The starting design is a 68-residue minibinder that lays its first and third helices against a mostly helical surface of a bacterial transposase IS200-like domain-containing protein. Every structure and binding effect described here is a computational prediction, not a measurement.

Target sequence: MRGNLEFSPSPNPLPSREGGIITICVQNRECLFGEIKNGEMRFNDAGRMVKKIWEEIPKYYGINLDEFIIMPNHIHGIIGLVGATPRGCPNNGQAQGPAPTFSLFDIVHQFKSFTTNRYSHNVKYNQWPSFTKRLWQRNYYEHIIRNEIDLNQIRKYINDNPLKWELDEYYP

Starting binder sequence: DEEEEFIAQMTKLYKLYKIARALLQSGEVKSKEEMKKIMKKYVAEMSKFEINVDLFVDQLMEEEEDQQ

Computed backbone of the complex, before any changes:
């Protein structure tokens, strides 16, 4: 059998993303959302707030939430954009809707805005630990998910995150 | 209750973001100071819920810079 050299130019570039993974990290890697105990995330109130807000984002943006994890100082989440069907790929349904009027940047901004505002309220009224200037690091990490194999590997990475916390890039 | 207040606050921040993005995309507003002034007017008209406009605008404008 010949090798599987992935060289397939397309004159009409397909939309490369059915989804992406996003990583958003707390400023200074502060563990504000809880702790990992016995390989499991134990939320505090701030962690529960962050989780709730992540789950509410689809009310404002046409997205699907796939696997996600709230870690003590960061979040990983997989987002699929509803209506962003690859152009030129026949589907059995209405695949060719209009392009979304928003981006992953908009979603990340809104998530940061919701969580920062709510956190700030709780600093003022519920003695949560304060932050200086910003709750979250500027910018975020994103990786476009190219296929189902990539997606399943990323799902496994997310699900294994609490077990591997002490090896994590963001471990203090 | 607290849940309804929470969702109402999220909805207000969503609306503020849409307005702020439109102002940035049109080129009508380019400085943090001008944006804060405009957003404070919108918040004063909208809100029985506390929104920290300075944090909102600082985050918005700094992340816009990061995209440049």

The binder's first helix sets Phe6, Met10, Leu13 and Tyr14 against a patch that includes target Ile53, Tyr60, Tyr61 and Phe114. The acidic end of its third helix faces target Lys112, Arg134 and Arg138. Each mutant carries its replacements on the running best, initially this starting binder.

Put plainly, does aspartate in place of Glu64 help or harm binding?

Result: Neither, really, by prediction. This third-helix position only grazes target Phe105 with either acid, so side-chain length seems to matter little. The starting design remains the running best.

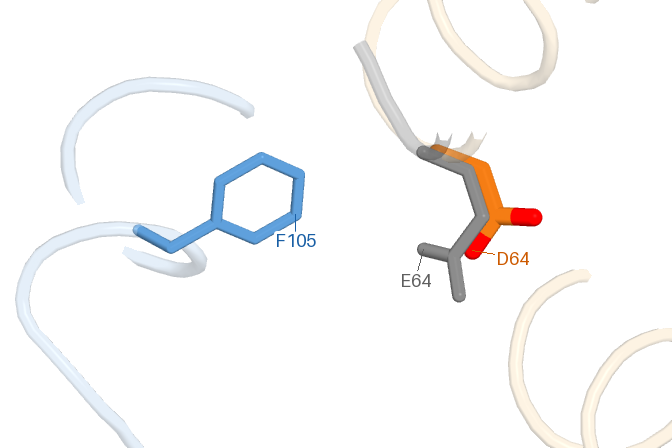
Aspartate in place of Glu64 near target Phe105, with the old side chain gray, the new one orange and target residues blue. Throughout, dashed lines are the polar contacts of just the one model drawn; the discussion ignores those that don't recur across predictions.

Does asparagine in place of Tyr14, with tyrosine in place of Leu60, weaken the interaction?

Result: Yes, the modelled interaction weakens. Binder Tyr14 lies against target Tyr60 and Tyr61; asparagine gains a hydrogen bond to target Gln110 but gives up Tyr61. The new third-helix tyrosine keeps leucine's contact with target His109 and adds a backbone hydrogen bond. Lost aromatic packing may outweigh these gains, though either replacement could be responsible.

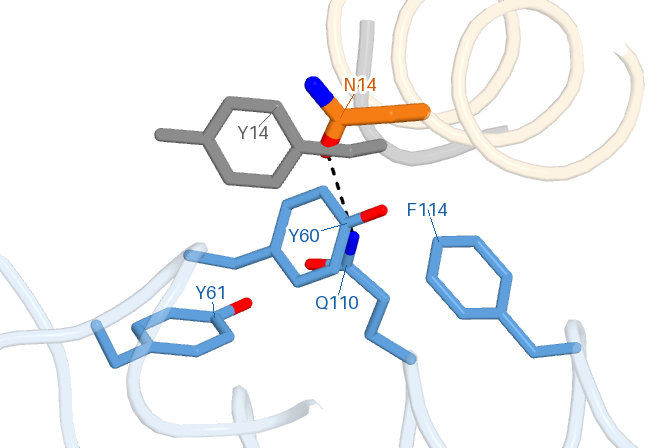
Asparagine in place of Tyr14, with target Tyr60, Tyr61, Gln110 and Phe114.

Should we expect tryptophan in place of Met10, with asparagine in place of Phe56, to boost binding?

Result: No, expect a decline. The bulky tryptophan reaches target Tyr61 and Gln110 but abandons methionine's contacts with Ile53 and Glu56. Asparagine hydrogen-bonds to target Ser113 and Asn117, where the third-helix phenylalanine made only glancing contacts. The cost cannot be assigned to either alone.

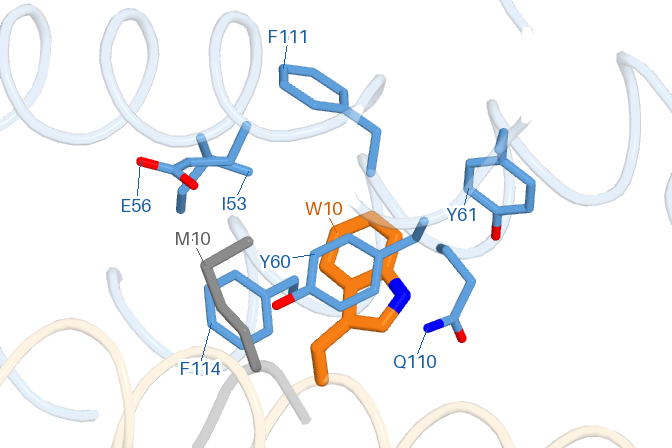
Tryptophan in place of Met10, with target Ile53, Glu56, Tyr60, Tyr61, Gln110 and Phe114.

Does histidine in place of Glu65 help or harm binding?

Result: It harms predicted binding. The glutamate forms a salt bridge with target Arg138, whereas histidine, usually uncharged, finds no lasting partner. Binder Glu62 also loses contacts with that arginine, suggesting that the acids work together.

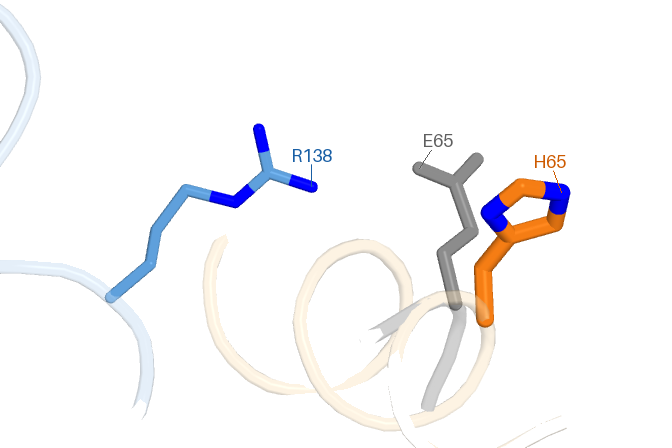
Histidine in place of Glu65, with target Arg138.

Is the interaction weakened by leucine in place of Phe56 together with glutamate in place of Asp66?

Result: Yes, it is predicted to weaken. Glutamate preserves the salt bridge to target Arg138, and leucine, like phenylalanine, only brushes the target. Binder Gln59 loses its side-chain hydrogen bond to target His109, but the replaced residues' own contacts offer little explanation.

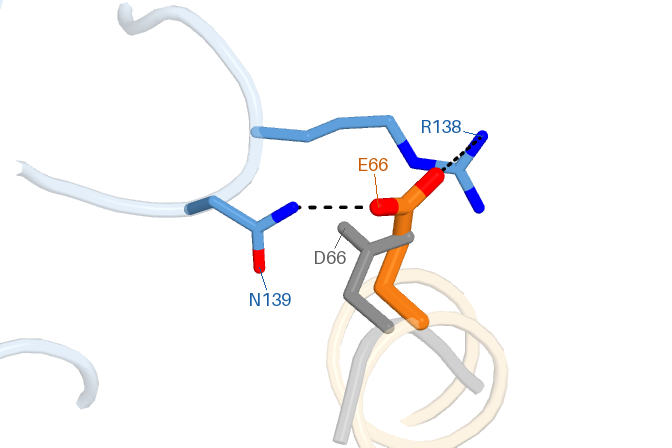
Glutamate in place of Asp66, with target Arg138 and Asn139.

Is histidine in place of Arg21 likely to boost binding?

Result: No, a decline is predicted. Arginine reaches from the first helix to form a salt bridge with target Asp106. Histidine hardly meets that acid, probably because it is shorter and mostly neutral.

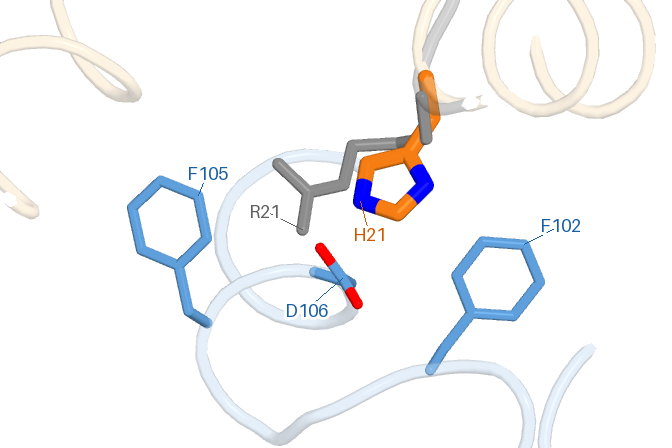
Histidine in place of Arg21, with target Phe102, Phe105 and Asp106.

Does arginine in place of Tyr17, with leucine in place of Asn52, help or harm?

Result: It harms computed binding severely. Binder Tyr17 rests against target Asp106, His109 and Gln110, while Asn52, in a loop, makes a backbone hydrogen bond with target Asn117. The mutant cannot be placed reliably on the target, so its contacts are unknown and neither replacement can be singled out.

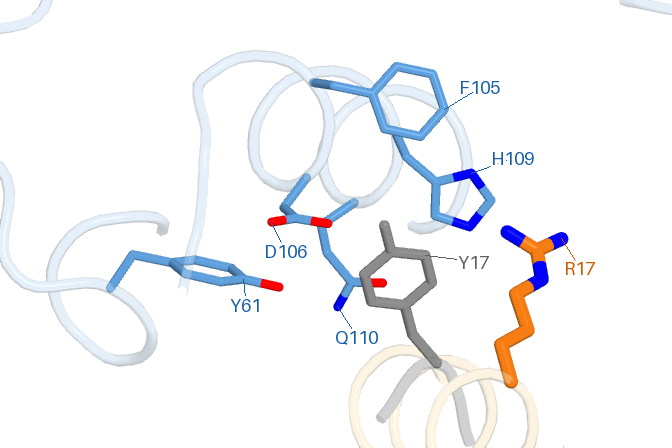
Arginine in place of Tyr17, overlaid on the earlier design's pose, with target Asp106, His109 and Gln110.

Does aspartate in place of Asn52 weaken the interaction?

Result: No, the modelled interaction is essentially unaffected. The backbone hydrogen bond with target Asn117 survives, and the similarly shaped aspartate seems to bring its charge at little cost. The running best is unchanged.

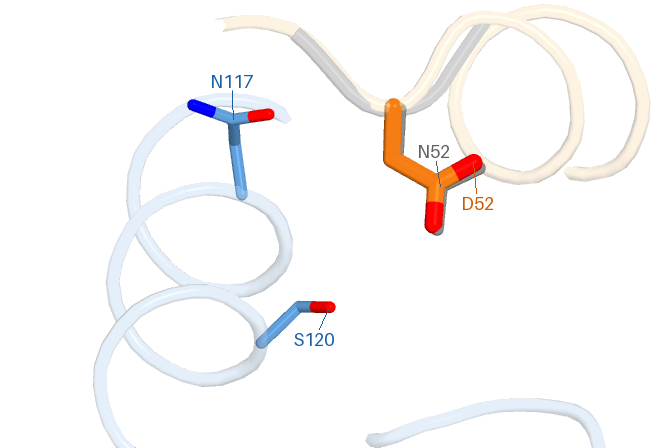
Aspartate in place of Asn52, with target Asn117 and Ser120.

Should we expect a boost from tryptophan in place of Phe6 and aspartate in place of Glu62?

Result: No, expect no real change. Tryptophan meets the same target residues as phenylalanine: Lys52, Ile53 and Arg118. Aspartate retains the salt bridge to target Arg134 and the contacts with Arg138. The pair is not kept.

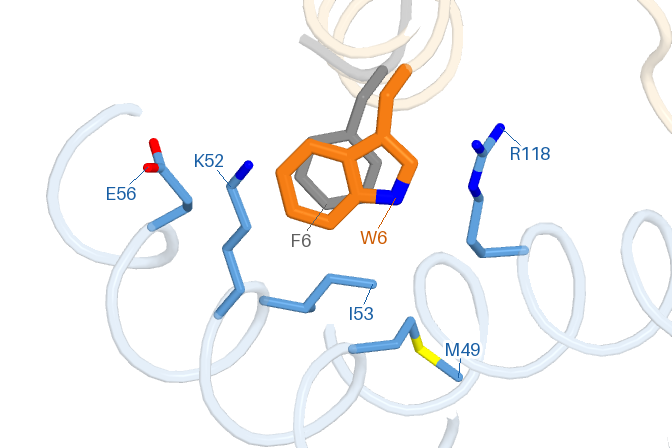
Tryptophan in place of Phe6, with target Lys52, Ile53 and Arg118.

Does valine in place of Glu65 help or harm binding?

Result: It harms, in the prediction. Like histidine, valine forfeits the salt bridge to target Arg138 and makes no stable contact instead. Two such different side chains faring alike point to the missing negative charge.

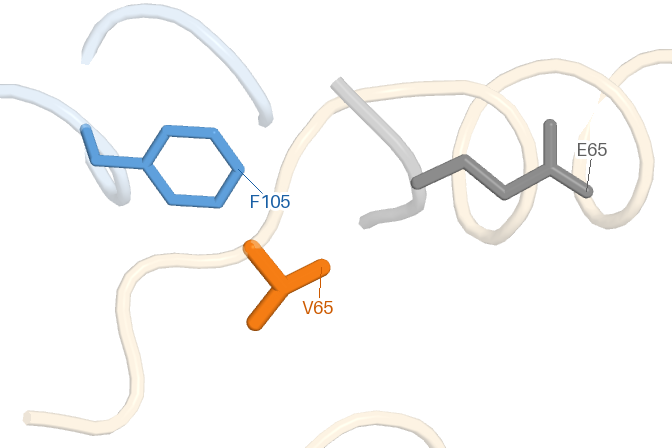
Valine in place of Glu65 near target Phe105, with the old binder overlaid on the new pose.

Does phenylalanine in place of Tyr14 weaken the interaction?

Result: No, predicted binding is much the same. Phenylalanine still lies against target Tyr60 and Tyr61, so the ring appears to do the work without the hydroxyl. The running best retains tyrosine.

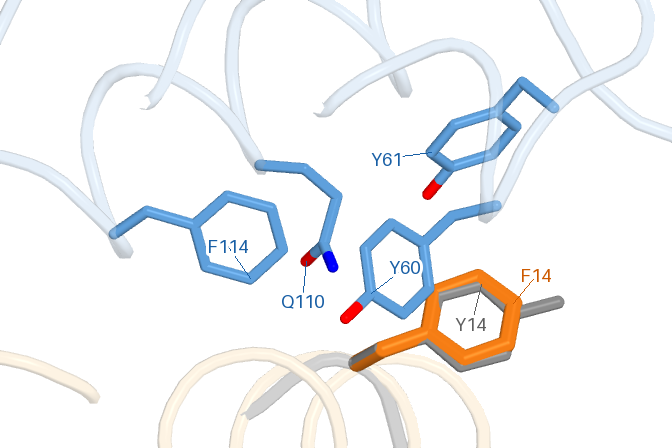
Phenylalanine in place of Tyr14, with target Tyr60, Tyr61, Gln110 and Phe114.

Should methionine in place of Phe6, with aspartate in place of Glu62, boost binding?

Result: Yes, a boost is predicted. Methionine keeps target Lys52 and Ile53 and trades Arg118 for Glu56 and Phe114, while aspartate preserves glutamate's contacts. The same aspartate brought no gain alongside tryptophan, so methionine's flexible chain may be the better fit, though neither replacement is tested alone. Both enter the running best.

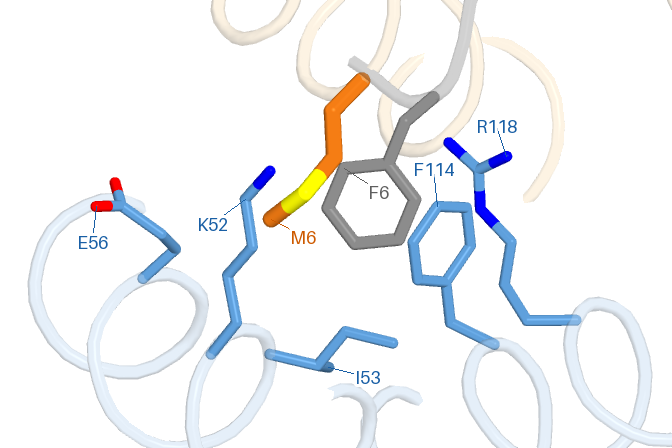
Methionine in place of Phe6, with target Lys52, Ile53, Glu56, Phe114 and Arg118.

Does aspartate in place of Glu63 help or harm binding?

Result: It helps predicted binding. The shorter acid keeps the contact with target Phe105 and the salt bridge to Lys112, and adds a hydrogen bond to the backbone of target Asn139, perhaps securing the third helix's end. Far away, binder Glu2 and Glu3 gain salt bridges to target Arg118 and Lys52. Asp63 joins the running best.

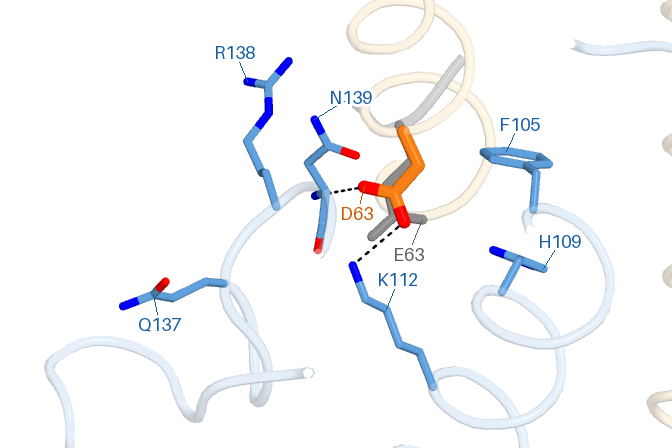
Aspartate in place of Glu63, with target Phe105, Lys112, Arg138 and Asn139.

Does glutamine in place of Glu5 weaken the interaction?

Result: Yes, it weakens the computed interaction. Both residues merely skim target Arg118 from the first helix, so direct contacts do not explain this. A longer-range attraction to the arginine may be lost with the charge.

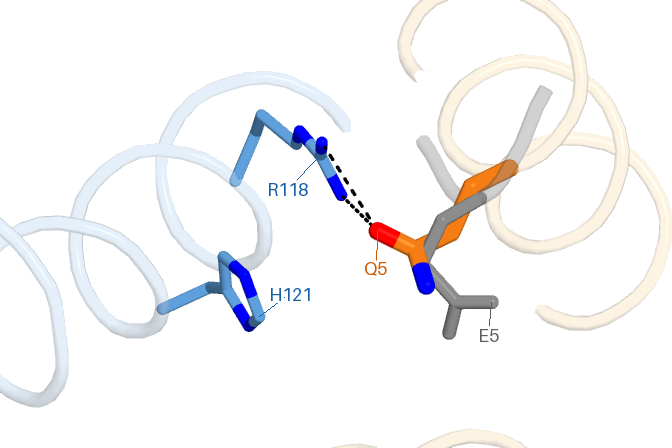
Glutamine in place of Glu5, with target Arg118 and His121.

Should we expect phenylalanine in place of Tyr17 to boost binding?

Result: No, expect little change. The hydrogen bond to target Asp106 disappears, but the ring still sits against Asp106, His109 and Gln110. Packing seems to be this position's main contribution. Tyrosine stays in the running best.

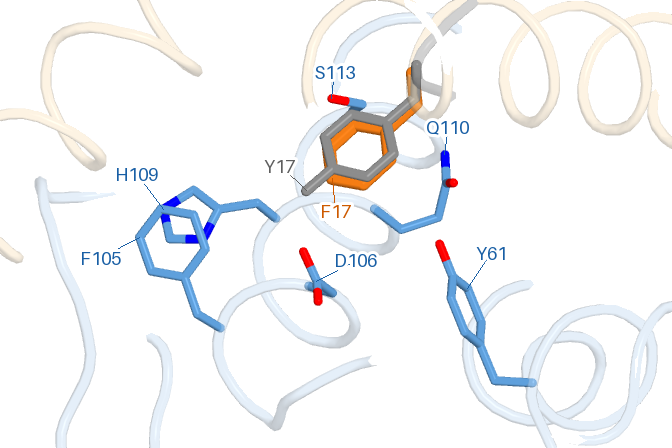
Phenylalanine in place of Tyr17, with target Asp106, His109 and Gln110.

Does alanine in place of Met10, with phenylalanine in place of Arg21, help or harm?

Result: It harms predicted binding greatly. Alanine still touches target Tyr60 and Phe114 but falls short of Ile53 and Glu56. Phenylalanine keeps arginine's contact with target Phe105 but cannot form the salt bridge to Asp106. Both losses plausibly contribute, in unknown shares.

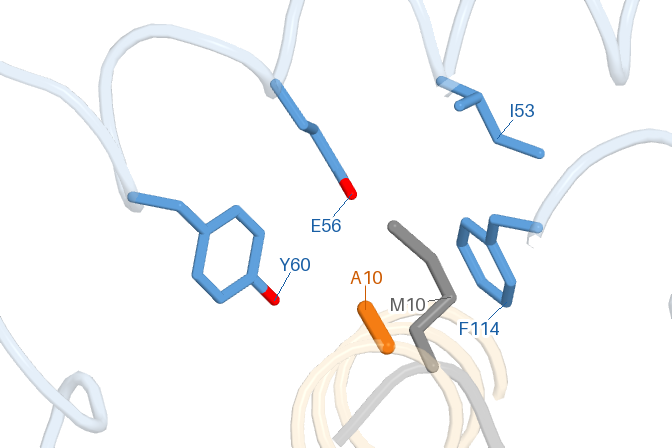
Alanine in place of Met10, with target Ile53, Glu56, Tyr60 and Phe114.

Does glutamine in place of Glu5, with asparagine in place of Gln67, weaken the interaction?

Result: Yes, the modelled interaction loosens. Near the binder's end, asparagine touches target Phe105 just as Gln67 does, while Gln5 stays at the fringe of target Arg118 and His121. Gln5 is unfavorable alone, so it could account for the decline.

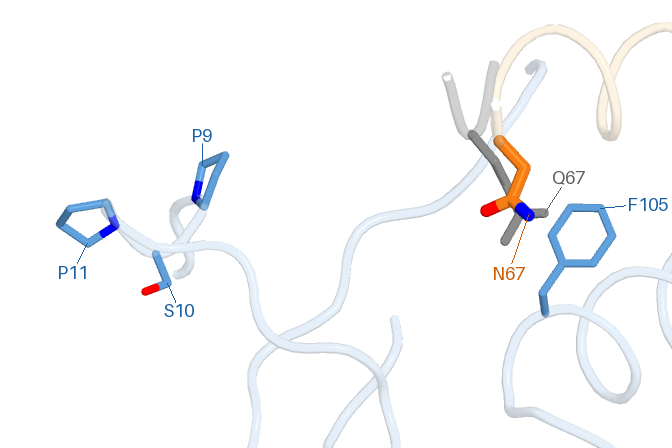
Asparagine in place of Gln67, with target Pro9, Ser10, Pro11 and Phe105.

Is leucine in place of Phe56, on its own, likely to boost binding?

Result: No, expect a steep decline. Both side chains only graze target His109 and Ser113, so their contacts do not explain the drop. Binder Leu55 loses target Thr116, and binder Glu50 switches partners. The ring may brace the binder's own fold, holding these residues in position.

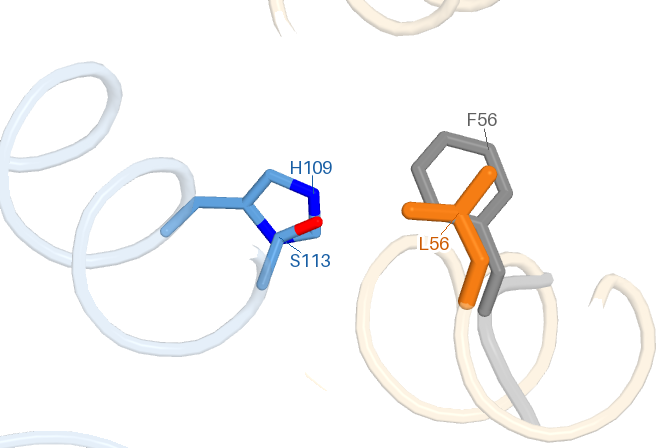
Leucine in place of Phe56, with target His109 and Ser113.

Does arginine in place of Leu13, with histidine in place of Phe56, help or harm?

Result: It harms computed binding heavily. Arginine keeps leucine's contacts with target Phe114 and Asn117, and both new residues hydrogen-bond to target Ser113. However, binder Glu2 and Glu3 lose their salt bridges to target Arg118 and Lys52. Crowding a charge against Phe114 or losing Phe56 could each be costly.

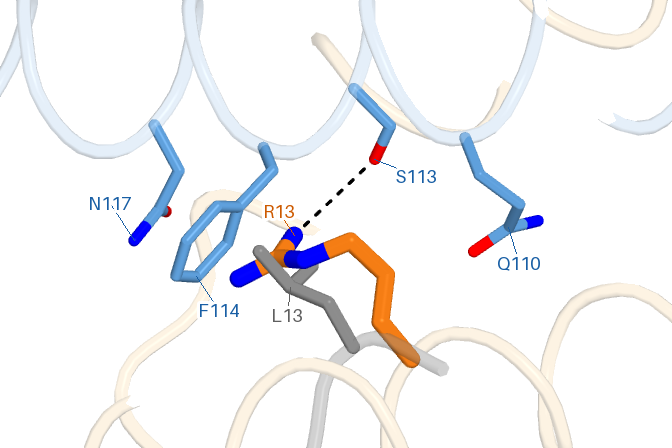
Arginine in place of Leu13, with target Gln110, Ser113, Phe114 and Asn117.

The best design overall carries methionine in place of Phe6 and aspartates in place of Glu62 and Glu63. It is predicted to bind far better than the start, with a confidently modelled interface.

Final binder sequence: DEEEEMIAQMTKLYKLYKIARALLQSGEVKSKEEMKKIMKKYVAEMSKFEINVDLFVDQLMDDEEDQQ

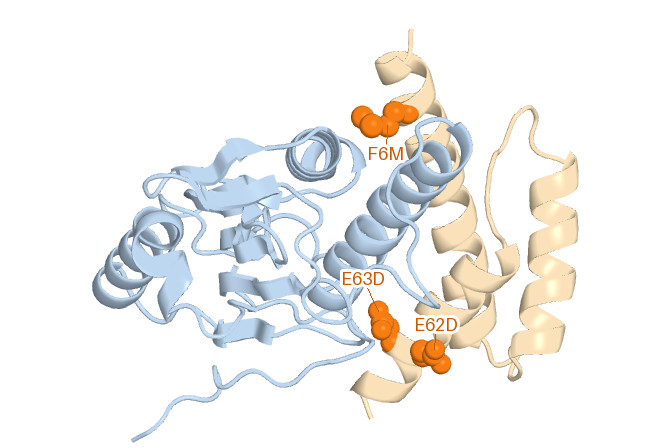
The whole final complex, with the target pale blue, the binder pale orange and side chains that differ from the start as orange spheres.

Against this target, the predictions favor a nonpolar face on the binder's first helix: methionines at 6 and 10 by target Ile53, leucine at 13 by target Phe114, and aromatic rings at 14 and 17, whose hydroxyls appear optional. They favor charges flanking that face, with Glu5 near target Arg118 and Arg21 paired with target Asp106.

On the third helix, they favor acids at 62, 63, 65 and 66 facing target Lys112, Arg134 and Arg138, with the shorter aspartate at 63. Binder Phe56 is worth keeping despite its faint contact, since every mutant lacking it fares worse. The predictions argue against removing the charges at 5, 21 or 65, and, less directly, against trading nonpolar packing for extra hydrogen bonds.